The target is an HTH iclR-type domain-containing protein.

Target sequence: MRDILRSVLLSTARSGRTLTYAELAKQLALQPPHTIHRAGLLLEDLMRDQEAKAEPQLASFVVSRARAGLPTPGFFMLMRELGLYDGPDMGTEARELVEDERARCAQWI

Starting binder sequence: MSGLTPKERRREMAKTRKQIKAAFARLEAPGITSEGVAEVERMAHALRATSVALERRDDVELVDELLRGVKLEKAKIAAAQ

Modelled complex:
Amino acid sequence: MRDILRSVLLSTARSGRTLTYAELAKQLALQPPHTIHRAGLLLEDLMRDQEAKAEPQLASFVVSRARAGLPTPGFFMLMRELGLYDGPDMGTEARELVEDERARCAQWI
Amino acid sequence: MSGLTPKERRREMAKTRKQIKAAFARLEAPGITSEGVAEVERMAHALRATSVALERRDDVELVDELLRGVKLEKAKIAAAQ
């Protein structure tokens, strides 16, 4: 599953687009129930793996439909846990974090 | 939730998200009983109320997903009786 998730997000990053969590769950062919929850768990697993490898965070391309192009608060919470960010989950600082991380991914791929 | 500092608010949001994850894990545990499902339902309603008070729409959506799972689990248990 991690390899499939990585492949989907690499394709997304190369296209210059983003995915919602619901769209990601669909592309991963996750079966009901709790597909958004399960997509979130898979993303957290990938985030920990990428941090361990010093890779930029592909999860920055997955966004909440409710947050105007930002990932869920869970993304920012894990970024703080990993020592990669120490700011809020909304506003200018959060947008800059996400934009910077997407740029790092684009440079890395 | 008025009056919380930004750090206190982040702490409450982290606590709530941890509890949401735990509720999903309990609901998905093999052999969950009708009583276990009822307990998850009570947790879900409390978590939903907290998530609304914290204005965390993504958490509310997760809890609504959890509550849909509760409904499915109740139906599975009823069908087995």

Nothing here is measured; every structure and outcome is a computed prediction.

## Round 1: F24T

Problem: Binder F24, in helix 1, rests against target H34 and H37. Is F24T a favourable change for binding?

Solution: No, it is predicted to be unfavourable, and the starting design remains the incumbent. The variant has no reliable placement on the target. Threonine is probably too small and polar to cover the two histidines.

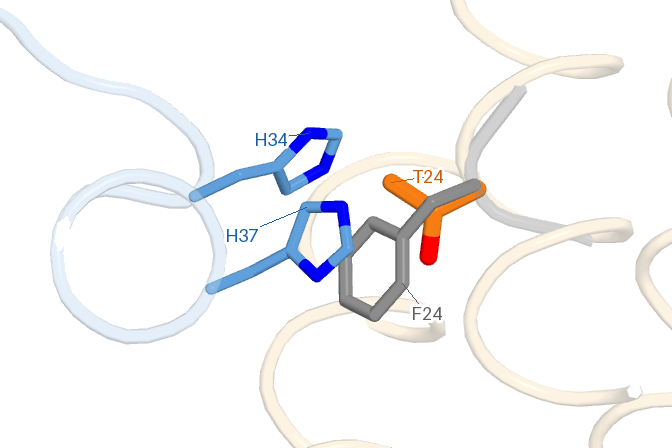
F24T overlaid on the incumbent's pose, with the old side chain gray, the new one orange and target H34 and H37 blue. Throughout, dashed lines are the polar contacts of just the one model drawn; the text follows the consensus of the predictions, so the two can differ.

## Round 2: E65M

Problem: Binder E65, in helix 3, touches target H34 and I36 and hydrogen-bonds to the backbone of T35, I36 and H37. Which direction does binding move with E65M?

Solution: Downward, in the prediction, with no clear bound arrangement. The carboxylate likely caps exposed backbone amides at the start of a target helix, which methionine cannot do.

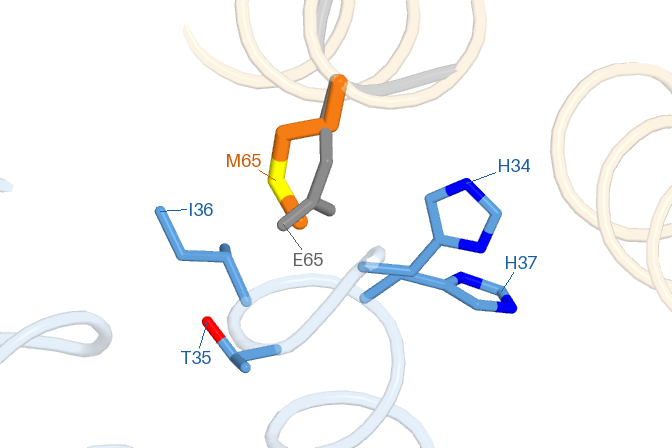
E65M overlaid on the incumbent's pose, beside target H34, T35, I36 and H37.

## Round 3: D58Y

Problem: Binder D58, in helix 3, hydrogen-bonds to target S64 and lies against T72 and P73. Does D58Y enhance affinity over the incumbent?

Solution: No, predicted affinity is diminished, and the binder's position becomes uncertain. Tyrosine may be too bulky for a site that suits a short polar group.

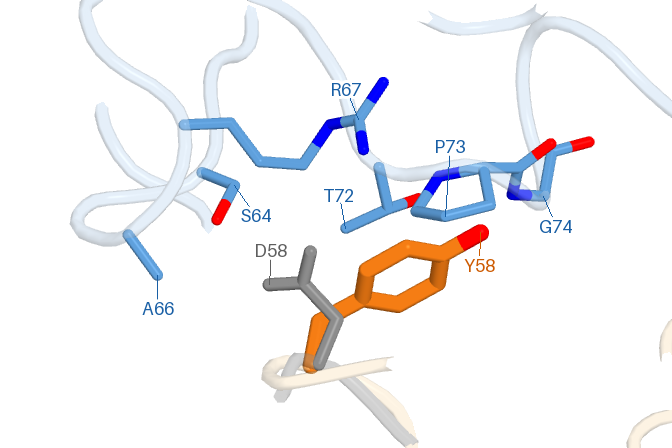
D58Y overlaid on the incumbent's pose, near target S64, T72 and P73.

## Round 4: E28Q

Problem: Binder E28, in helix 1, touches and hydrogen-bonds to target H34. With E28Q, does the binder become less sticky?

Solution: Yes, less sticky as modelled, and no dependable complex emerges. Glutamine keeps roughly the same shape, so the negative charge may be what matters beside this histidine.

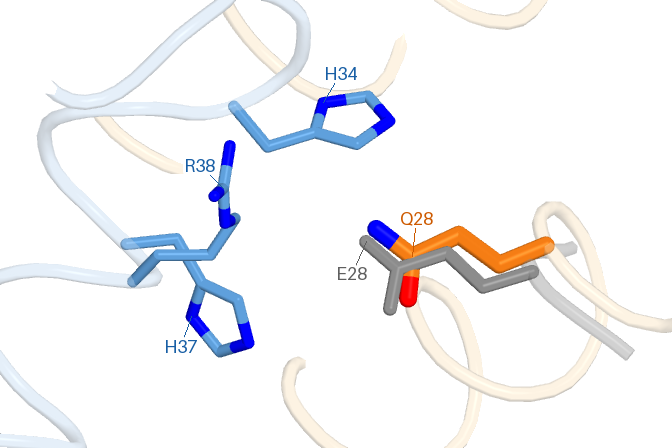
E28Q with target H34, H37 and R38.

## Round 5: R10Y and L62F

Problem: Binder R10, in helix 1, sits near the similarly charged target R80, while binder L62, in helix 3, contacts target H37. Would binding be better or worse after R10Y and L62F?

Solution: Worse, by prediction, with the docking unresolved. Crowding by phenylalanine might outweigh any relief of repulsion, but the two effects cannot be separated.

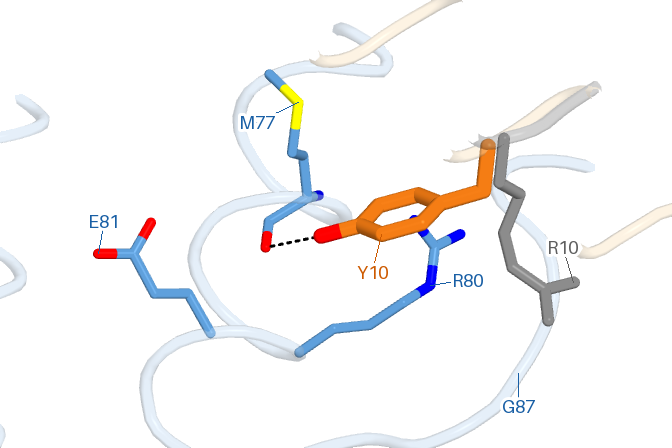
R10Y with target M77, R80, E81 and G87.

## Round 6: F24S and E28S

Problem: Binder F24 covers target H34 and H37, and binder E28 hydrogen-bonds to that same H34. Is F24S together with E28S favourable for binding?

Solution: No, the computed effect is unfavourable. The variant finds no convincing placement. Two serines probably fall short of the histidines, consistent with the earlier losses at each position.

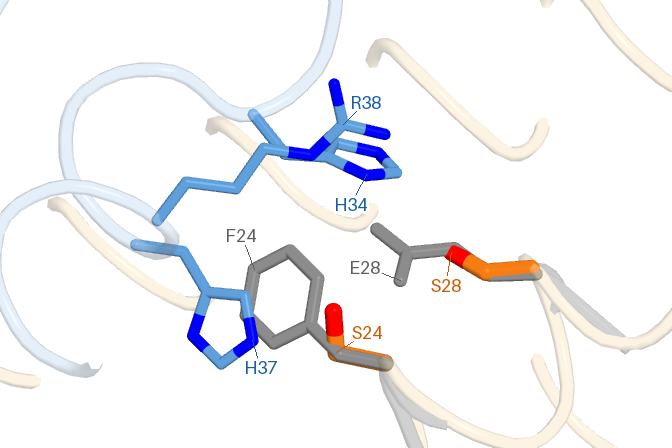
F24S and E28S overlaid on the incumbent's pose, beside target H34, H37 and R38.

## Round 7: R17Y

Problem: Binder R17, in helix 1, lies against target G74 and M77. Which way does binding move with R17Y?

Solution: Sharply upward in the prediction, so R17Y enters the incumbent. Y17 keeps both contacts and adds a hydrogen bond to target E44, while binder E65 gains a backbone hydrogen bond with target H34. The ring plausibly fits over the glycine and methionine while presenting its hydroxyl to the acid.

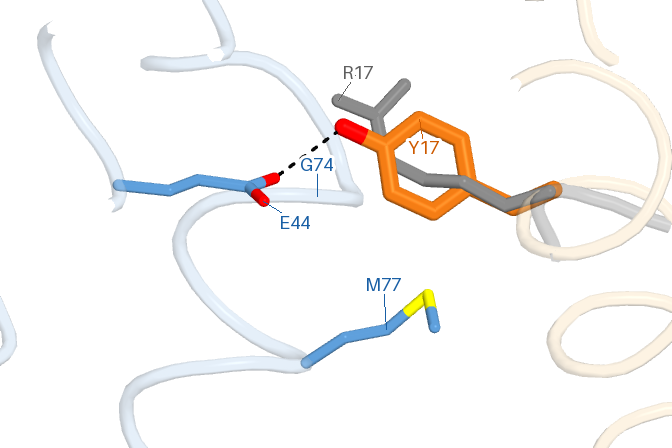
R17Y with target E44, G74 and M77.

## Round 8: Y17W and L62T

Problem: Binder Y17 engages target E44, G74 and M77, and binder L62 touches target H37. Do Y17W and L62T enhance affinity over the incumbent?

Solution: No, predicted affinity is greatly diminished, and the bound geometry is unclear. Tryptophan is larger and lacks tyrosine's hydroxyl, making it a plausible culprit, though L62T may contribute.

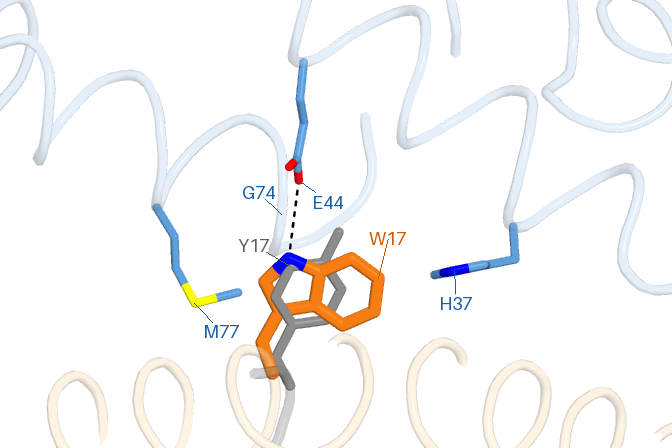
Y17W with target H37, E44, G74 and M77.

## Round 9: M13A and D58N

Problem: Binder M13, in helix 1, grazes target D89, while binder D58 hydrogen-bonds to target S64 and touches T72 and P73. Do M13A and D58N make the binder less sticky?

Solution: Yes, far less sticky as computed. A13 brushes target M77, and N58 keeps the aspartate's contacts while adding target R67. Binder E65 loses its backbone hydrogen bond with target H34. These shifts hardly explain so large a drop; lost charge at 58 or lost bulk at 13 could be responsible.

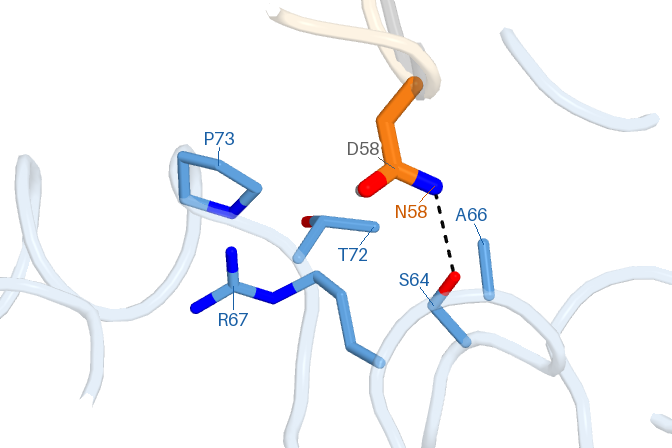
D58N with target S64, A66, R67, T72 and P73.

## Round 10: L66M

Problem: Binder L66, in helix 3, only skims target H34. Would the binder bind better or worse after L66M?

Solution: Better, by prediction, and L66M joins R17Y in the incumbent. M66 touches H34 just as lightly, and binder E65 loses its backbone hydrogen bond with that residue, so the contacts do not explain the gain.

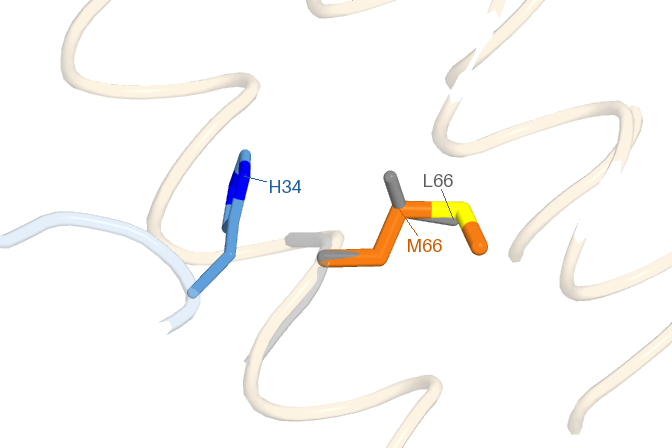
L66M with target H34.

## Round 11: F24Y

Problem: Binder F24 still leans on target H34 and H37. Is F24Y a favourable replacement?

Solution: No, it is modelled as unfavourable. Y24 meets both histidines too, so the contacts offer no clear cause. The added hydroxyl may be costly to bury without a partner.

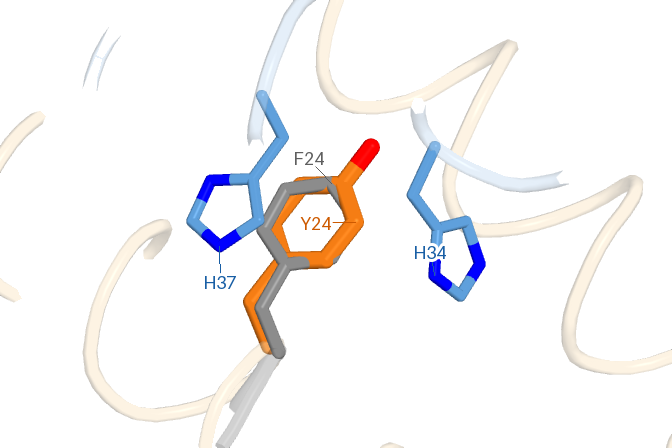
F24Y with target H34 and H37.

## Round 12: L72K

Problem: Binder L72, in helix 3, sits against P33 in a target loop. Which direction does binding move with L72K?

Solution: Downward, as computed. K72 makes only glancing contact with target P32 and P33. A nonpolar proline ring likely suits leucine better than a flexible, charged lysine.

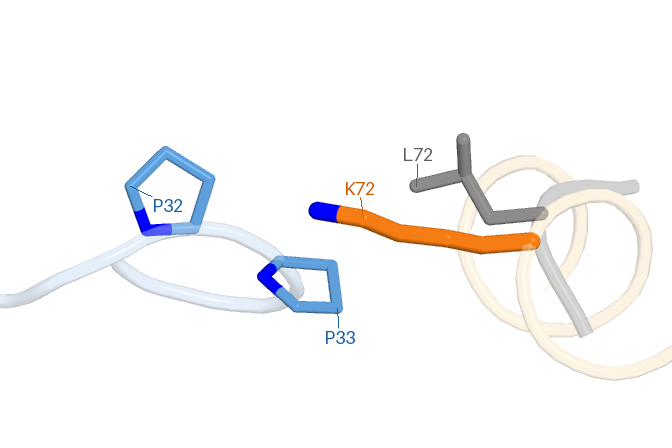
L72K with target P32 and P33.

## Round 13: K21Q

Problem: Binder K21, in helix 1, forms a salt bridge with target E44. Does the K21Q variant show enhanced affinity?

Solution: No, expected affinity is diminished. Q21 hydrogen-bonds to target H37 instead, and this neutral interaction apparently fails to make up for the lost charge pair.

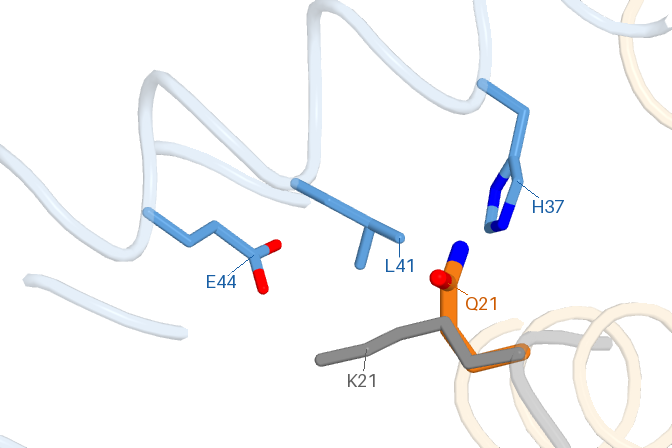
K21Q with target H37, L41 and E44.

## Round 14: L62S

Problem: Binder L62 rests on target H37. With L62S, does the binder become less sticky?

Solution: No, it is predicted to be about equally sticky, and the incumbent keeps L62. S62 has no persistent target partner. Contacts also disappear between binder A14 and target M77, and between binder L72 and target P33. The flat result suggests that leucine contributes little here.

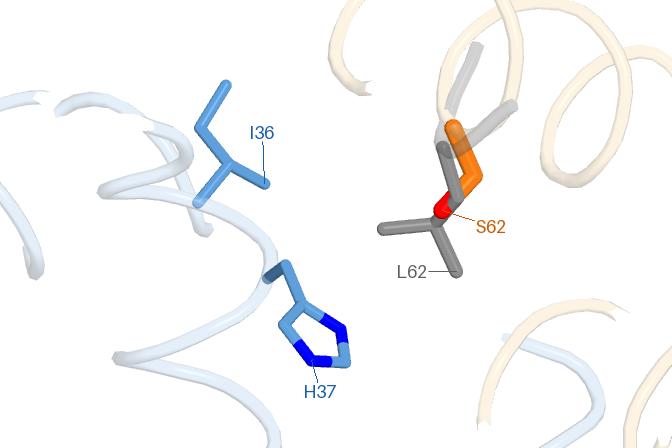
L62S with target I36 and H37.

## Round 15: E65F

Problem: Binder E65 hydrogen-bonds to the target backbone from T35 to H37 and touches H34 and I36. Would binding be better or worse after E65F?

Solution: Far worse, by prediction, with no trustworthy bound structure. Like methionine, phenylalanine cannot replace those hydrogen bonds, which suggests that hydrophobic bulk is no substitute for a helix cap.

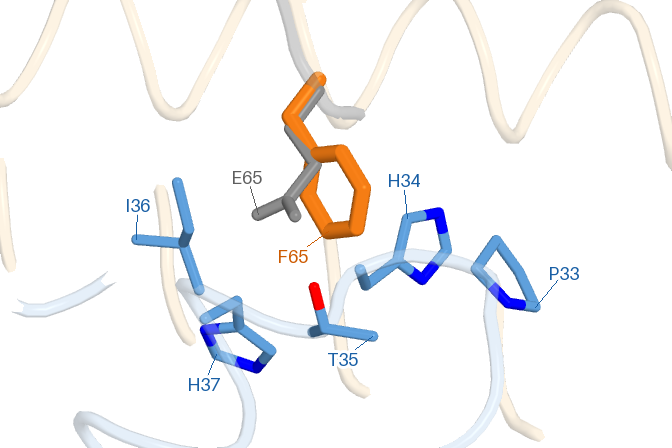
E65F overlaid on the incumbent's pose, beside target P33 through H37.

## Round 16: R56E and R57P

Problem: Binder R56, in a loop, touches target P73 and forms a salt bridge with D89. Binder R57, in helix 3, contacts target A66. Are R56E and R57P together favourable for binding?

Solution: Yes, strongly favourable in the prediction, and both enter the incumbent. E56 and P57 retain the contacts with P73 and A66, though the salt bridge goes. Binder M13 now meets target P73, and binder E61 meets target I36. Binder A14 and K18 lose target M77, and binder D58 lets go of target P73.

Proline may steady the start of helix 3, and removing two arginines may ease repulsion near target R67. Neither replacement can be credited alone.

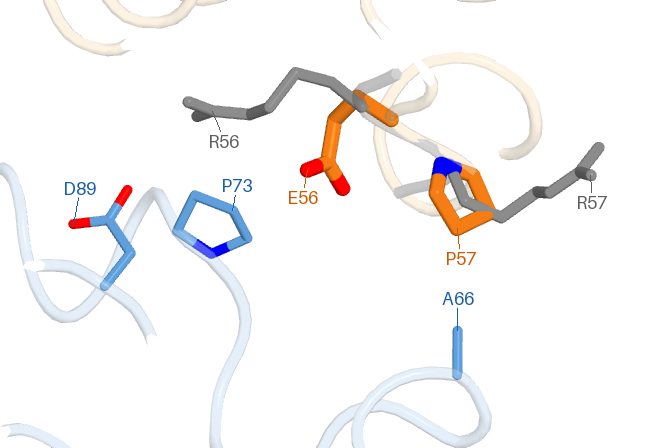
R56E and R57P with target A66, P73 and D89.

## Round 17: F24I

Problem: Binder F24 lies against target H34 and H37. Which way does binding move with F24I?

Solution: Nowhere; predicted binding stays about flat, and the incumbent keeps F24. I24 contacts both histidines, binder K21 gains contact with target H37, and binder E65 adds packing and a hydrogen bond with target T35. Given the results for threonine and tyrosine, a sizeable, fully nonpolar side chain seems to matter more than an aromatic ring.

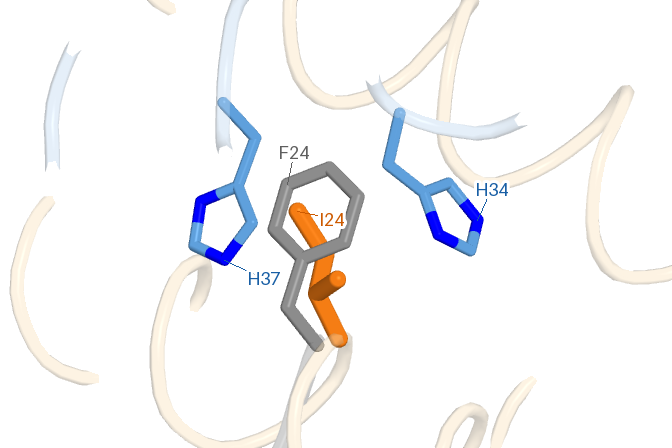
F24I with target H34 and H37.

## What the target wants

The best design carries R17Y, R56E, R57P and L66M. It is predicted to bind far better than the start, with a confidently modelled interface.

Final binder sequence: MSGLTPKERRREMAKTYKQIKAAFARLEAPGITSEGVAEVERMAHALRATSVALEEPDDVELVDEMLRGVKLEKAKIAAAQ

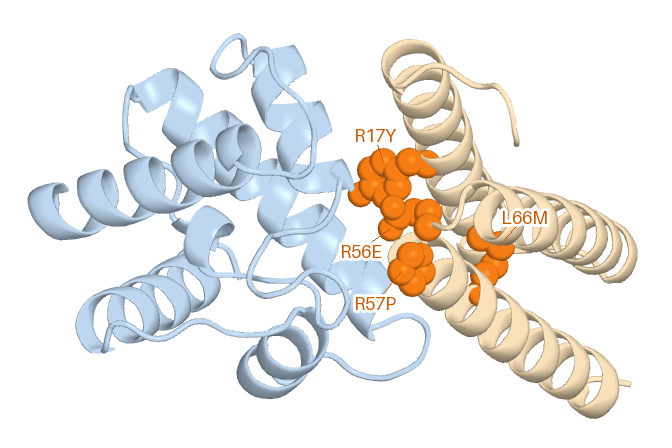
The whole final complex, with the target pale blue, the binder pale orange and side chains that differ from the start as orange spheres.

Around target P33 to H37, the predictions favour a mix of acidic and nonpolar binder residues: E65 to accept backbone hydrogen bonds, E28 to engage H34, phenylalanine or isoleucine at 24 to cover the histidines, and L72 against the proline. Near target E44, G74 and M77, they favour binder Y17 for packing and hydrogen bonding, with K21 supplying a positive partner for the acid.

Near target S64, A66 and P73, they favour the short acidic binder D58 and the pairing of E56 with P57. Methionine is preferred to leucine at binder position 66 for unclear reasons, while position 62 tolerates serine.

In the binder, the predictions argue against hydrophobic residues at 65, a bulky ring at 58, hydroxyl-bearing side chains at 24, lysine at 72, and neutralising the charges at 21 or 28.